# A minibinder at the helical face of a DUF309 protein

The surface this binder covers is mostly helical, with aromatic and aliphatic side chains bordered by glutamates, lysines and arginines. It belongs to a DUF309 domain-containing protein from Bacillaceae. The 79-residue minibinder meets it mainly through its fourth helix and the neighboring loops. All structures and binding effects here are computed predictions, not experimental findings.

Target sequence: MYPTAYLDYLIYFHVERDYFECHEVLEEYWKEHDPKNRSSHWVGLIQVAVGLYHHRRGNINGASRMYDKAINILKKNKDALSKLGINGSELEKRLLAQKKIAATSNHTFVDIDLPVEKEEVFQACQKRCEQLGVNWKFHHDIHEDIIHKHTRRDRSDIILERTRKLALRNKQNPK

Starting binder: MRERIRRFIARNPEARRLAERLRRAGVDVEDALYAFAMIPDDELSDLSLEMLLAYAGNDEEARRDLRRLIALFYEYLNQ

Computed backbone of the complex, before any changes:
């Protein structure tokens, strides 16, 4: 079974492209379960999201730094990634390509998909999306076309929920 | 929140100096402080700090300045 935090990370990553929220949900999980393991695959996945976060915002040096950190951790954790349904070698290729794009482009950014390859992960994400009231399409046979469809979805309901979460945090910290 | 950040920088002479140095180094200071403000206190970690310090890239002086500015802003928010 997959941690809820991992499923939420995948949903924020692919449906919302909310890389800030990606790092928050996995970081909270890592702090609660494995906070001394700075070489954990969870840390590597957090760093992927942080790299994309900075890249999209135009902070190229920060993005490159985070991609380097992610690549170094994730290449040492391919077995753990495989248990999460992620093709570690393909992820490394995609991160190297993103780093290359970051080095050569002013303001050019393209979202990437994580190379998720396990049916159980897709089914768990689908069920979680239903619970959250968002749309997610996974198919048993994972193809490039299906992965890219998520980048074209309306994200208004996820954006509205993020706004509500921010308002709740402000009530808890009224400074 | 953006107005609170501007007020903080305007009212704290050390924060003004740090913000000026950081901006000269190419750091988007207000965005970095806004990102910090969006992280709940109970979720702060070494990884949260690394995410924020990435605003300064690999510039070690800018990273030290940003860390100090964040600490000052944290104190301000908790007043």
């Amino acid at each position: 079974m997959y941690p809820t935090a991992y499923l939420d990370y995948l949903i924020y990553f692919h449906v919302e492209r909310d890389y800030f929220e990606c790092h928050e949900v996995l970081e909270e999980y890592w702090k609660e379960h494995d906070p001394k393991n700075r070489s954990s695959h969870w840390v590597g996945l957090i760093q992927v999201a942080v790299g994309l976060y900075h890249h999209r915002r135009g902070n190229i040096n920060g993005a490159s730094r985070m991609y380097d950190k992610a690549i170094n951790i994730l290449k040492k954790n391919k077995d753990a990634l495989s248990k999460l349904g992620i093709n570690g070698s393909e992820l490394e290729k995609r991160l190297l390509a993103q780093k290359k794009i970051a080095a050569t482009s002013n303001h050019t950014f393209v979202d990437i998909d994580l190379p998720v390859e396990k049916e159980e992960v897709f089914q768990a994400c689908q069920k979680r999306c239903e619970q959250l009231g968002v749309n997610w399409k996974f198919h048993h046979d994972i193809h490039e076309d299906i992965i890219h469809k998520h980048t074209r979805r309306d994200r208004s309901d996820i954006i509205l929920e993020r706004t509500r979460k921010l308002a709740l945090r402000n009530k808890q910290n009224p400074k | 929140m953006r107005e609170r950040i501007r007020r903080f920088i305007a009212r704290n002479p050390e924060a003004r100096r740090l913000a000026e140095r950081l901006r000269r180094a190419g750091v988007d200071v207000e965005d970095a402080l806004y990102a910090f403000a969006m992280i709940p206190d109970d979720e702060l970690s070494d990884l949260s700090l690394e995410m924020l310090l990435a605003y300064a890239g690999n510039d070690e002086e800018a990273r030290r300045d940003l860390r100090r500015l964040i600490a000052l802003f944290y104190e301000y928010l908790n007043q």

Each step mutates the current lead, meaning the best design so far, and is compared with it.

## The end of helix 3 and the start of helix 4

Step 1 puts arginine in place of Met38, at the end of the binder's third helix. This variant is predicted to leave the binder better able to bind the target. Methionine rests against the target's Phe20 and Leu166 and makes a backbone hydrogen bond to its Arg169. Arginine keeps only the Phe20 contact as the binder shifts. A positive charge may suit the acidic target residues nearby, but no new contact explains the gain. The mutation is carried forward.

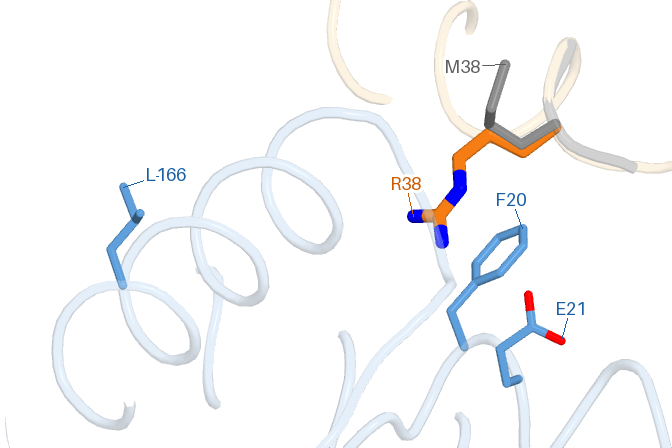
Arginine (orange) in place of binder Met38 (gray), with target Phe20, Glu21 and Leu166 (blue). These views use one predicted model apiece and draw its polar contacts as dashes; the description keeps to bonds found in a majority of the models.

Step 2 tries valine in place of Ser48 in helix 4. Should it be adopted, the target is expected to be held more weakly. Serine hydrogen-bonds to the target's Glu27 through both side chain and backbone. Valine keeps the backbone bond but offers the carboxylate only hydrocarbon, probably a poor exchange. The binder also moves, separating its Ser45 from target Lys31 and its Met51 from target Tyr53. Serine stays.

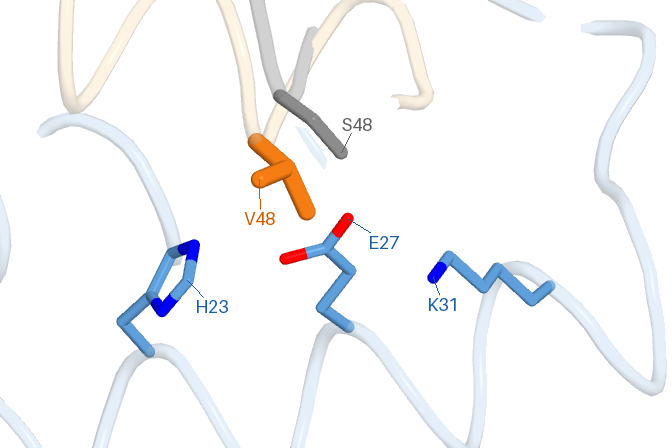
Valine in place of binder Ser48, with target His23, Glu27 and Lys31.

Step 3 sets glutamate in place of Asp42, in the loop between these helices. With this mutation, the modelled affinity stays about where it was. Although the pose changes, both residues make a backbone hydrogen bond to the target's Lys31, which plausibly depends little on side-chain length. The current lead keeps aspartate.

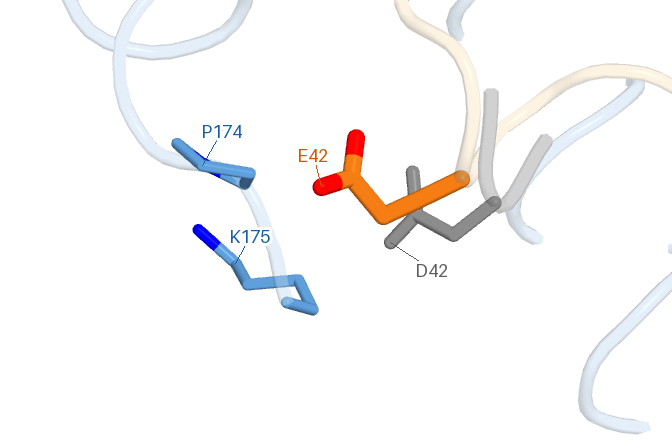
Glutamate in place of binder Asp42, with target Pro174 and Lys175.

## The aromatic patch, from target Phe20 to His54

Step 4 introduces tryptophan in place of Tyr55, near the end of helix 4. The prediction is that this strongly disfavors complex formation. Tyrosine lies against the target's Tyr53 and His54 and hydrogen-bonds to the former. The variant cannot be placed reliably on the target, so crowding by the larger ring is only a guess. Tyrosine remains.

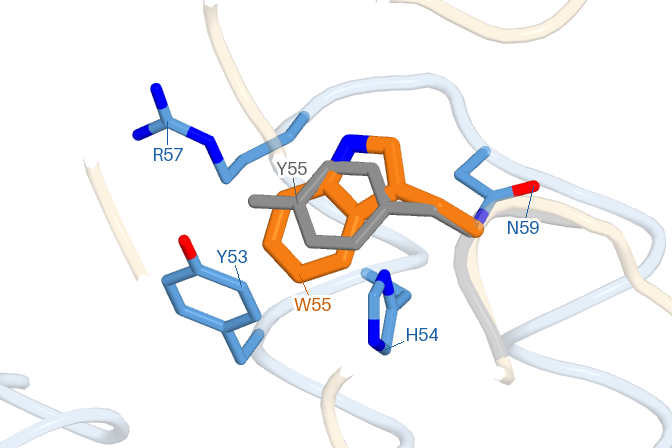
Tryptophan in place of binder Tyr55, laid onto the earlier pose, with target Tyr53, His54 and Arg57.

Step 5 puts phenylalanine in place of Ile39, in the loop after helix 3. The variant is computed to be better able to bind the target. Isoleucine only grazes the target's Phe20 and Glu24, whereas phenylalanine settles against both and reaches His23 too. The binder shifts, giving up backbone hydrogen bonds at its Asp42 and Ser48 and the contact between its Ser45 and target Lys31. The fuller packing apparently outweighs these losses, and Phe39 joins Arg38 in the current lead.

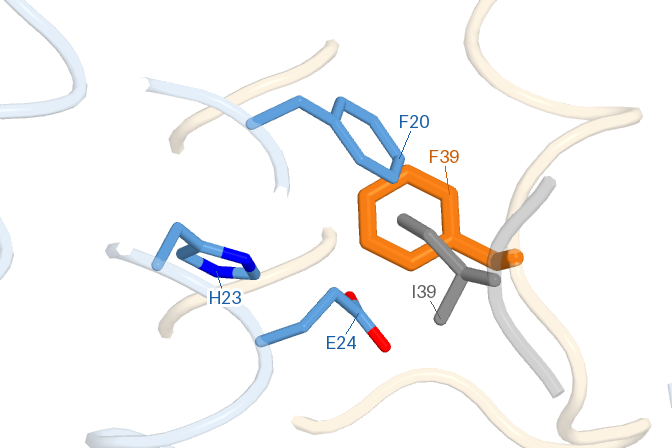
Phenylalanine in place of binder Ile39, with target Phe20, His23 and Glu24.

Step 6 tests tryptophan in place of Tyr55 on this updated design. Should it be adopted, the predicted hold on the target will be far weaker. Here tryptophan does lie against the target's Tyr53 and His54, in an altered pose, but the hydrogen bond is gone. Ring contact alone seems insufficient to replace tyrosine, which stays.

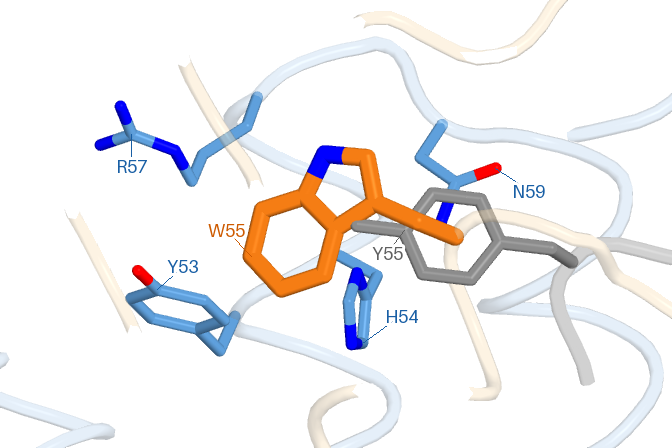
Tryptophan in place of binder Tyr55, with target Tyr53, His54, Arg57 and Asn59.

Step 7 uses glutamine in place of Tyr55. With it, the computed affinity falls sharply, and no dependable binding arrangement emerges. Glutamine can form hydrogen bonds but has no ring to lay against the target's Tyr53 and His54, which may be part of the cost. The current lead is unchanged.

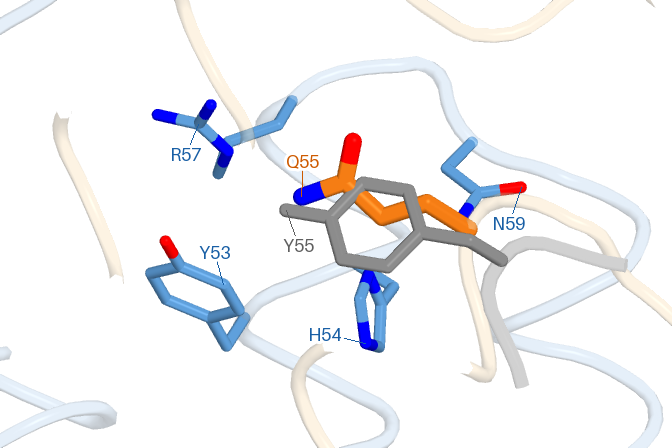
Glutamine in place of binder Tyr55, with target Tyr53, His54, Arg57 and Asn59.

## The face of helix 4 and its flanks

Step 8 combines tyrosine in place of Met51, in helix 4, with tryptophan in place of Gly57, in the following loop. The pair is predicted to disfavor complex formation strongly. Methionine nestles among the target's Phe20, His23, Val50 and Tyr53, with a backbone hydrogen bond to His54, while glycine just brushes the target's Asn61, Gly62 and Arg65. The variant's placement is uncertain. A buried hydroxyl or a bulky loop residue could each be costly, and this step cannot separate them. Neither is kept.

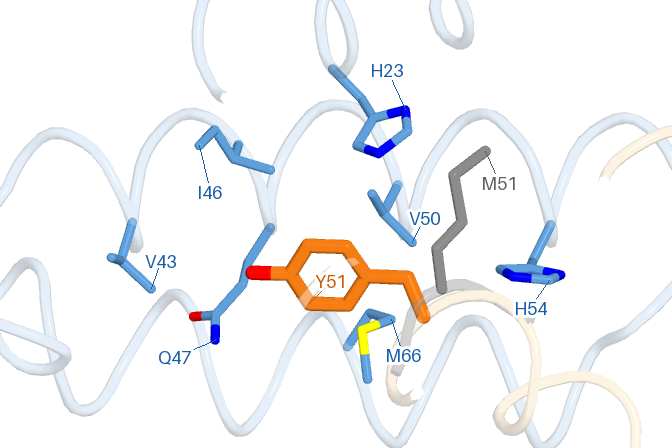
Tyrosine in place of binder Met51, with target residues including His23, Ile46, Val50 and His54.

Step 9 pairs tyrosine in place of the binder's Arg38 with glutamate in place of Ala54 in helix 4. This variant is expected to be far less able to bind the target. In the current lead, the arginine touches target Phe20, and the alanine sits against target His54 and Met66 with a backbone hydrogen bond to Asn59. A longer, charged side chain may fit poorly in alanine's spot, but with two mutations and no trustworthy pose, the cause is unresolved. Both are dropped.

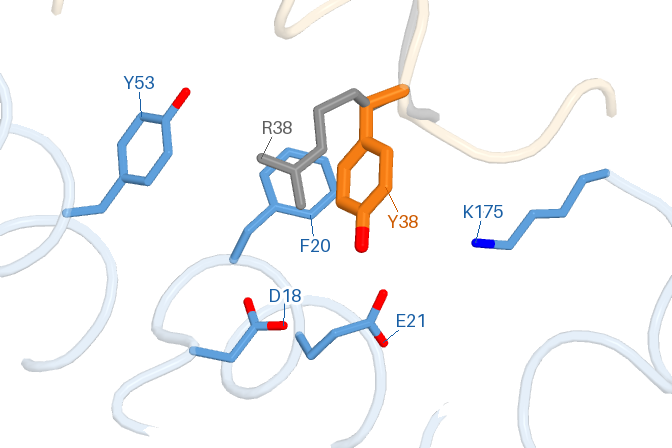
Tyrosine in place of binder Arg38, laid onto the earlier pose, with target Asp18, Phe20 and Glu21.

Step 10 tries valine in place of the binder's Arg38. Should it be adopted, the target is predicted to be held much more weakly. The binder repositions, yet valine touches target Phe20 as arginine does, so the contacts do not explain the drop. Since arginine also outperforms methionine, reach and positive charge may both matter. Arginine stays.

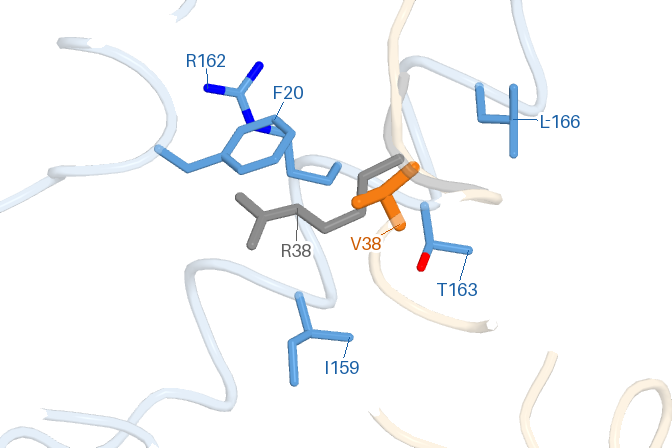
Valine in place of binder Arg38, the old binder laid onto the new pose, with target Phe20, Arg162 and Leu166.

Step 11 puts isoleucine in place of Tyr55. With this mutation, the expected affinity falls steeply, and the binder's position is left in doubt. A branched aliphatic side chain cannot reproduce the hydrogen bond to target Tyr53 and probably matches the target's rings poorly. The mutation is set aside.

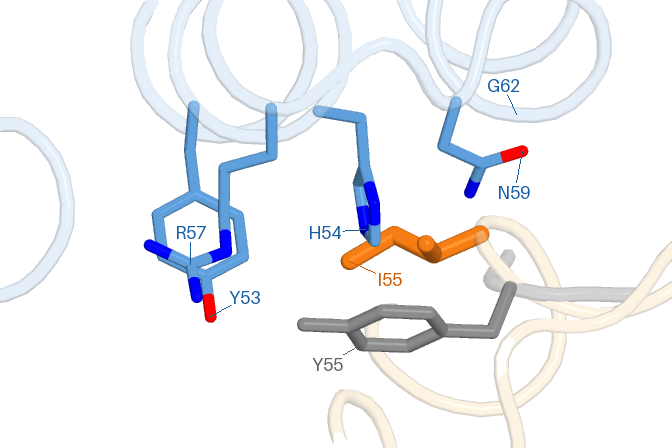
Isoleucine in place of binder Tyr55, laid onto the earlier pose, with target Tyr53, His54 and Arg57.

Step 12 brings isoleucine in place of Met51 and histidine in place of Ala54. Together they are computed to disfavor complex formation heavily, leaving no reliable picture of the contacts. Isoleucine may lack methionine's reach toward target Phe20 and Val50, or histidine may crowd target His54 and Met66. Neither effect is isolated, and the current lead stands.

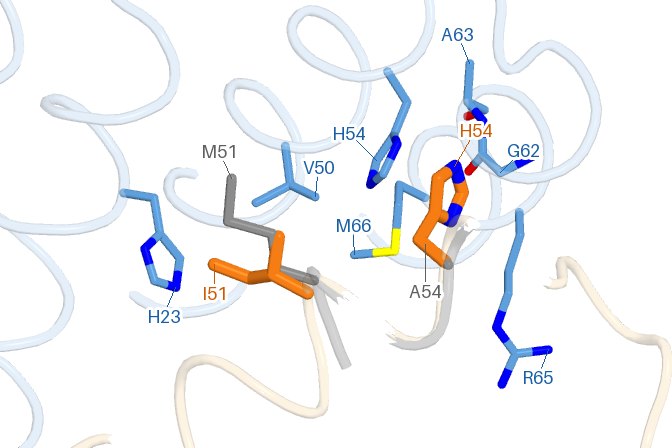
Isoleucine and histidine in place of binder Met51 and Ala54, laid onto the earlier pose, with target His23, Val50, His54 and Met66.

## Around target Tyr53

Step 13 sets phenylalanine in place of Tyr55. As modelled, the variant is less able to bind the target. The ring still meets target Tyr53 and His54, but the hydrogen bond disappears and the binder shifts. Because only the hydroxyl is removed, this comparison suggests that it contributes in its own right. The loss is milder than with tryptophan, so ring size probably matters too. Tyrosine is retained.

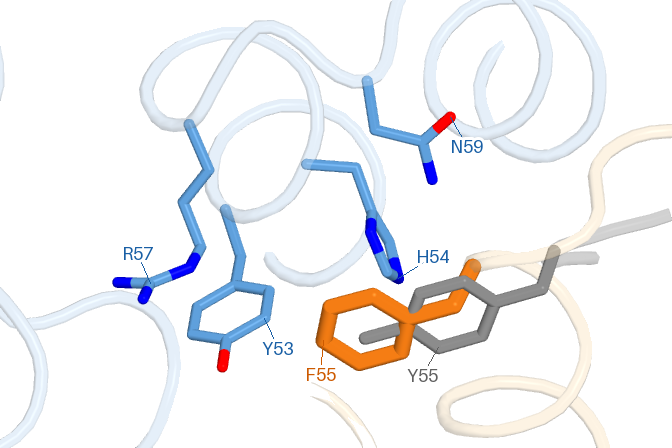
Phenylalanine in place of binder Tyr55, with target Tyr53, His54, Arg57 and Asn59.

Step 14 combines methionine in place of Phe39 with phenylalanine in place of Met51. Should both be adopted, the target is expected to be held more tightly. In the adjusted pose, binder Met39 keeps target Phe20 but releases His23 and Glu24. Binder Phe51 retains its predecessor's contacts with target Phe20, His23, Val50 and Tyr53, and the backbone bond to His54. A rigid, nonpolar ring may fill this aromatic hollow better, although neither mutation can be credited alone. Both enter the current lead.

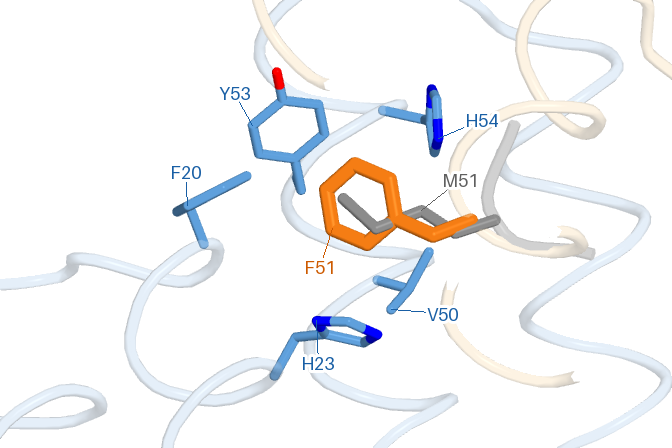
Phenylalanine in place of binder Met51, with target Phe20, His23, Val50, Tyr53 and His54.

Step 15 tries glutamate in place of Tyr55. With it, the predicted affinity falls. Glutamate still touches target His54 and gains a salt bridge to target Arg57, which also no longer sits near the like charge of binder Arg2. Those benefits apparently do not repay the lost packing and hydrogen bond with target Tyr53. Tyrosine stays.

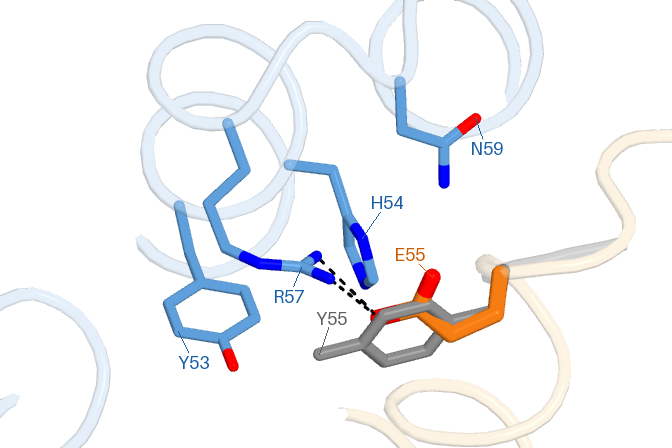
Glutamate in place of binder Tyr55, with target Tyr53, His54, Arg57 and Asn59.

## The whole interface

The best design in the series comes from step 14. It carries Arg38, Met39 and Phe51, and is predicted to bind far better than the start, with a confidently modelled interface.

Final binder: MRERIRRFIARNPEARRLAERLRRAGVDVEDALYAFARMPDDELSDLSLEFLLAYAGNDEEARRDLRRLIALFYEYLNQ

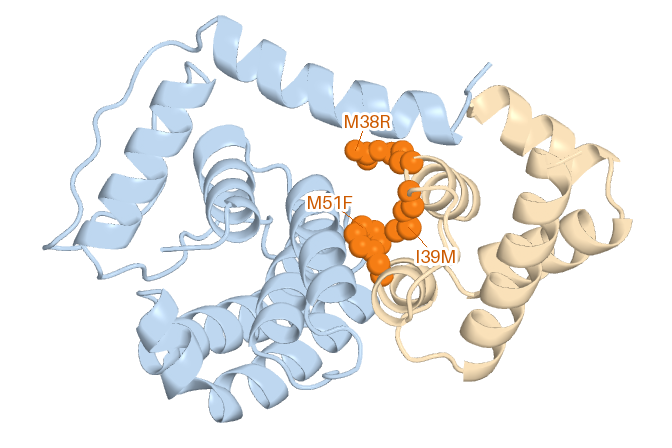
The final complex, with the target pale blue, the binder pale orange and side chains that differ from the start as orange spheres.

The predictions favor an interface built on binder helix 4. Position 51 suits a large nonpolar side chain, best represented by phenylalanine alongside Met39. Position 55 favors tyrosine over every alternative tried, probably for supplying both a ring and a hydrogen bond to target Tyr53. At 48, serine's hydroxyl appears to suit target Glu27. Beside target Phe20, the preference is for arginine at 38 and a hydrophobic residue at 39 long enough to make contact.

Other contacts are modelled but untested by mutation. Binder Leu47 lies against target Trp30, Val43 and Ile46, while binder Asp31, Asp46 and Glu50 form salt bridges with target Arg57, Arg38 and Arg65, respectively.

The predictions argue against replacing binder Tyr55 or putting valine at 38 or 48. They also caution against enlarging Ala54 or Gly57, and against tyrosine at 38 or 51 or isoleucine at 51, though that evidence comes only from paired mutations.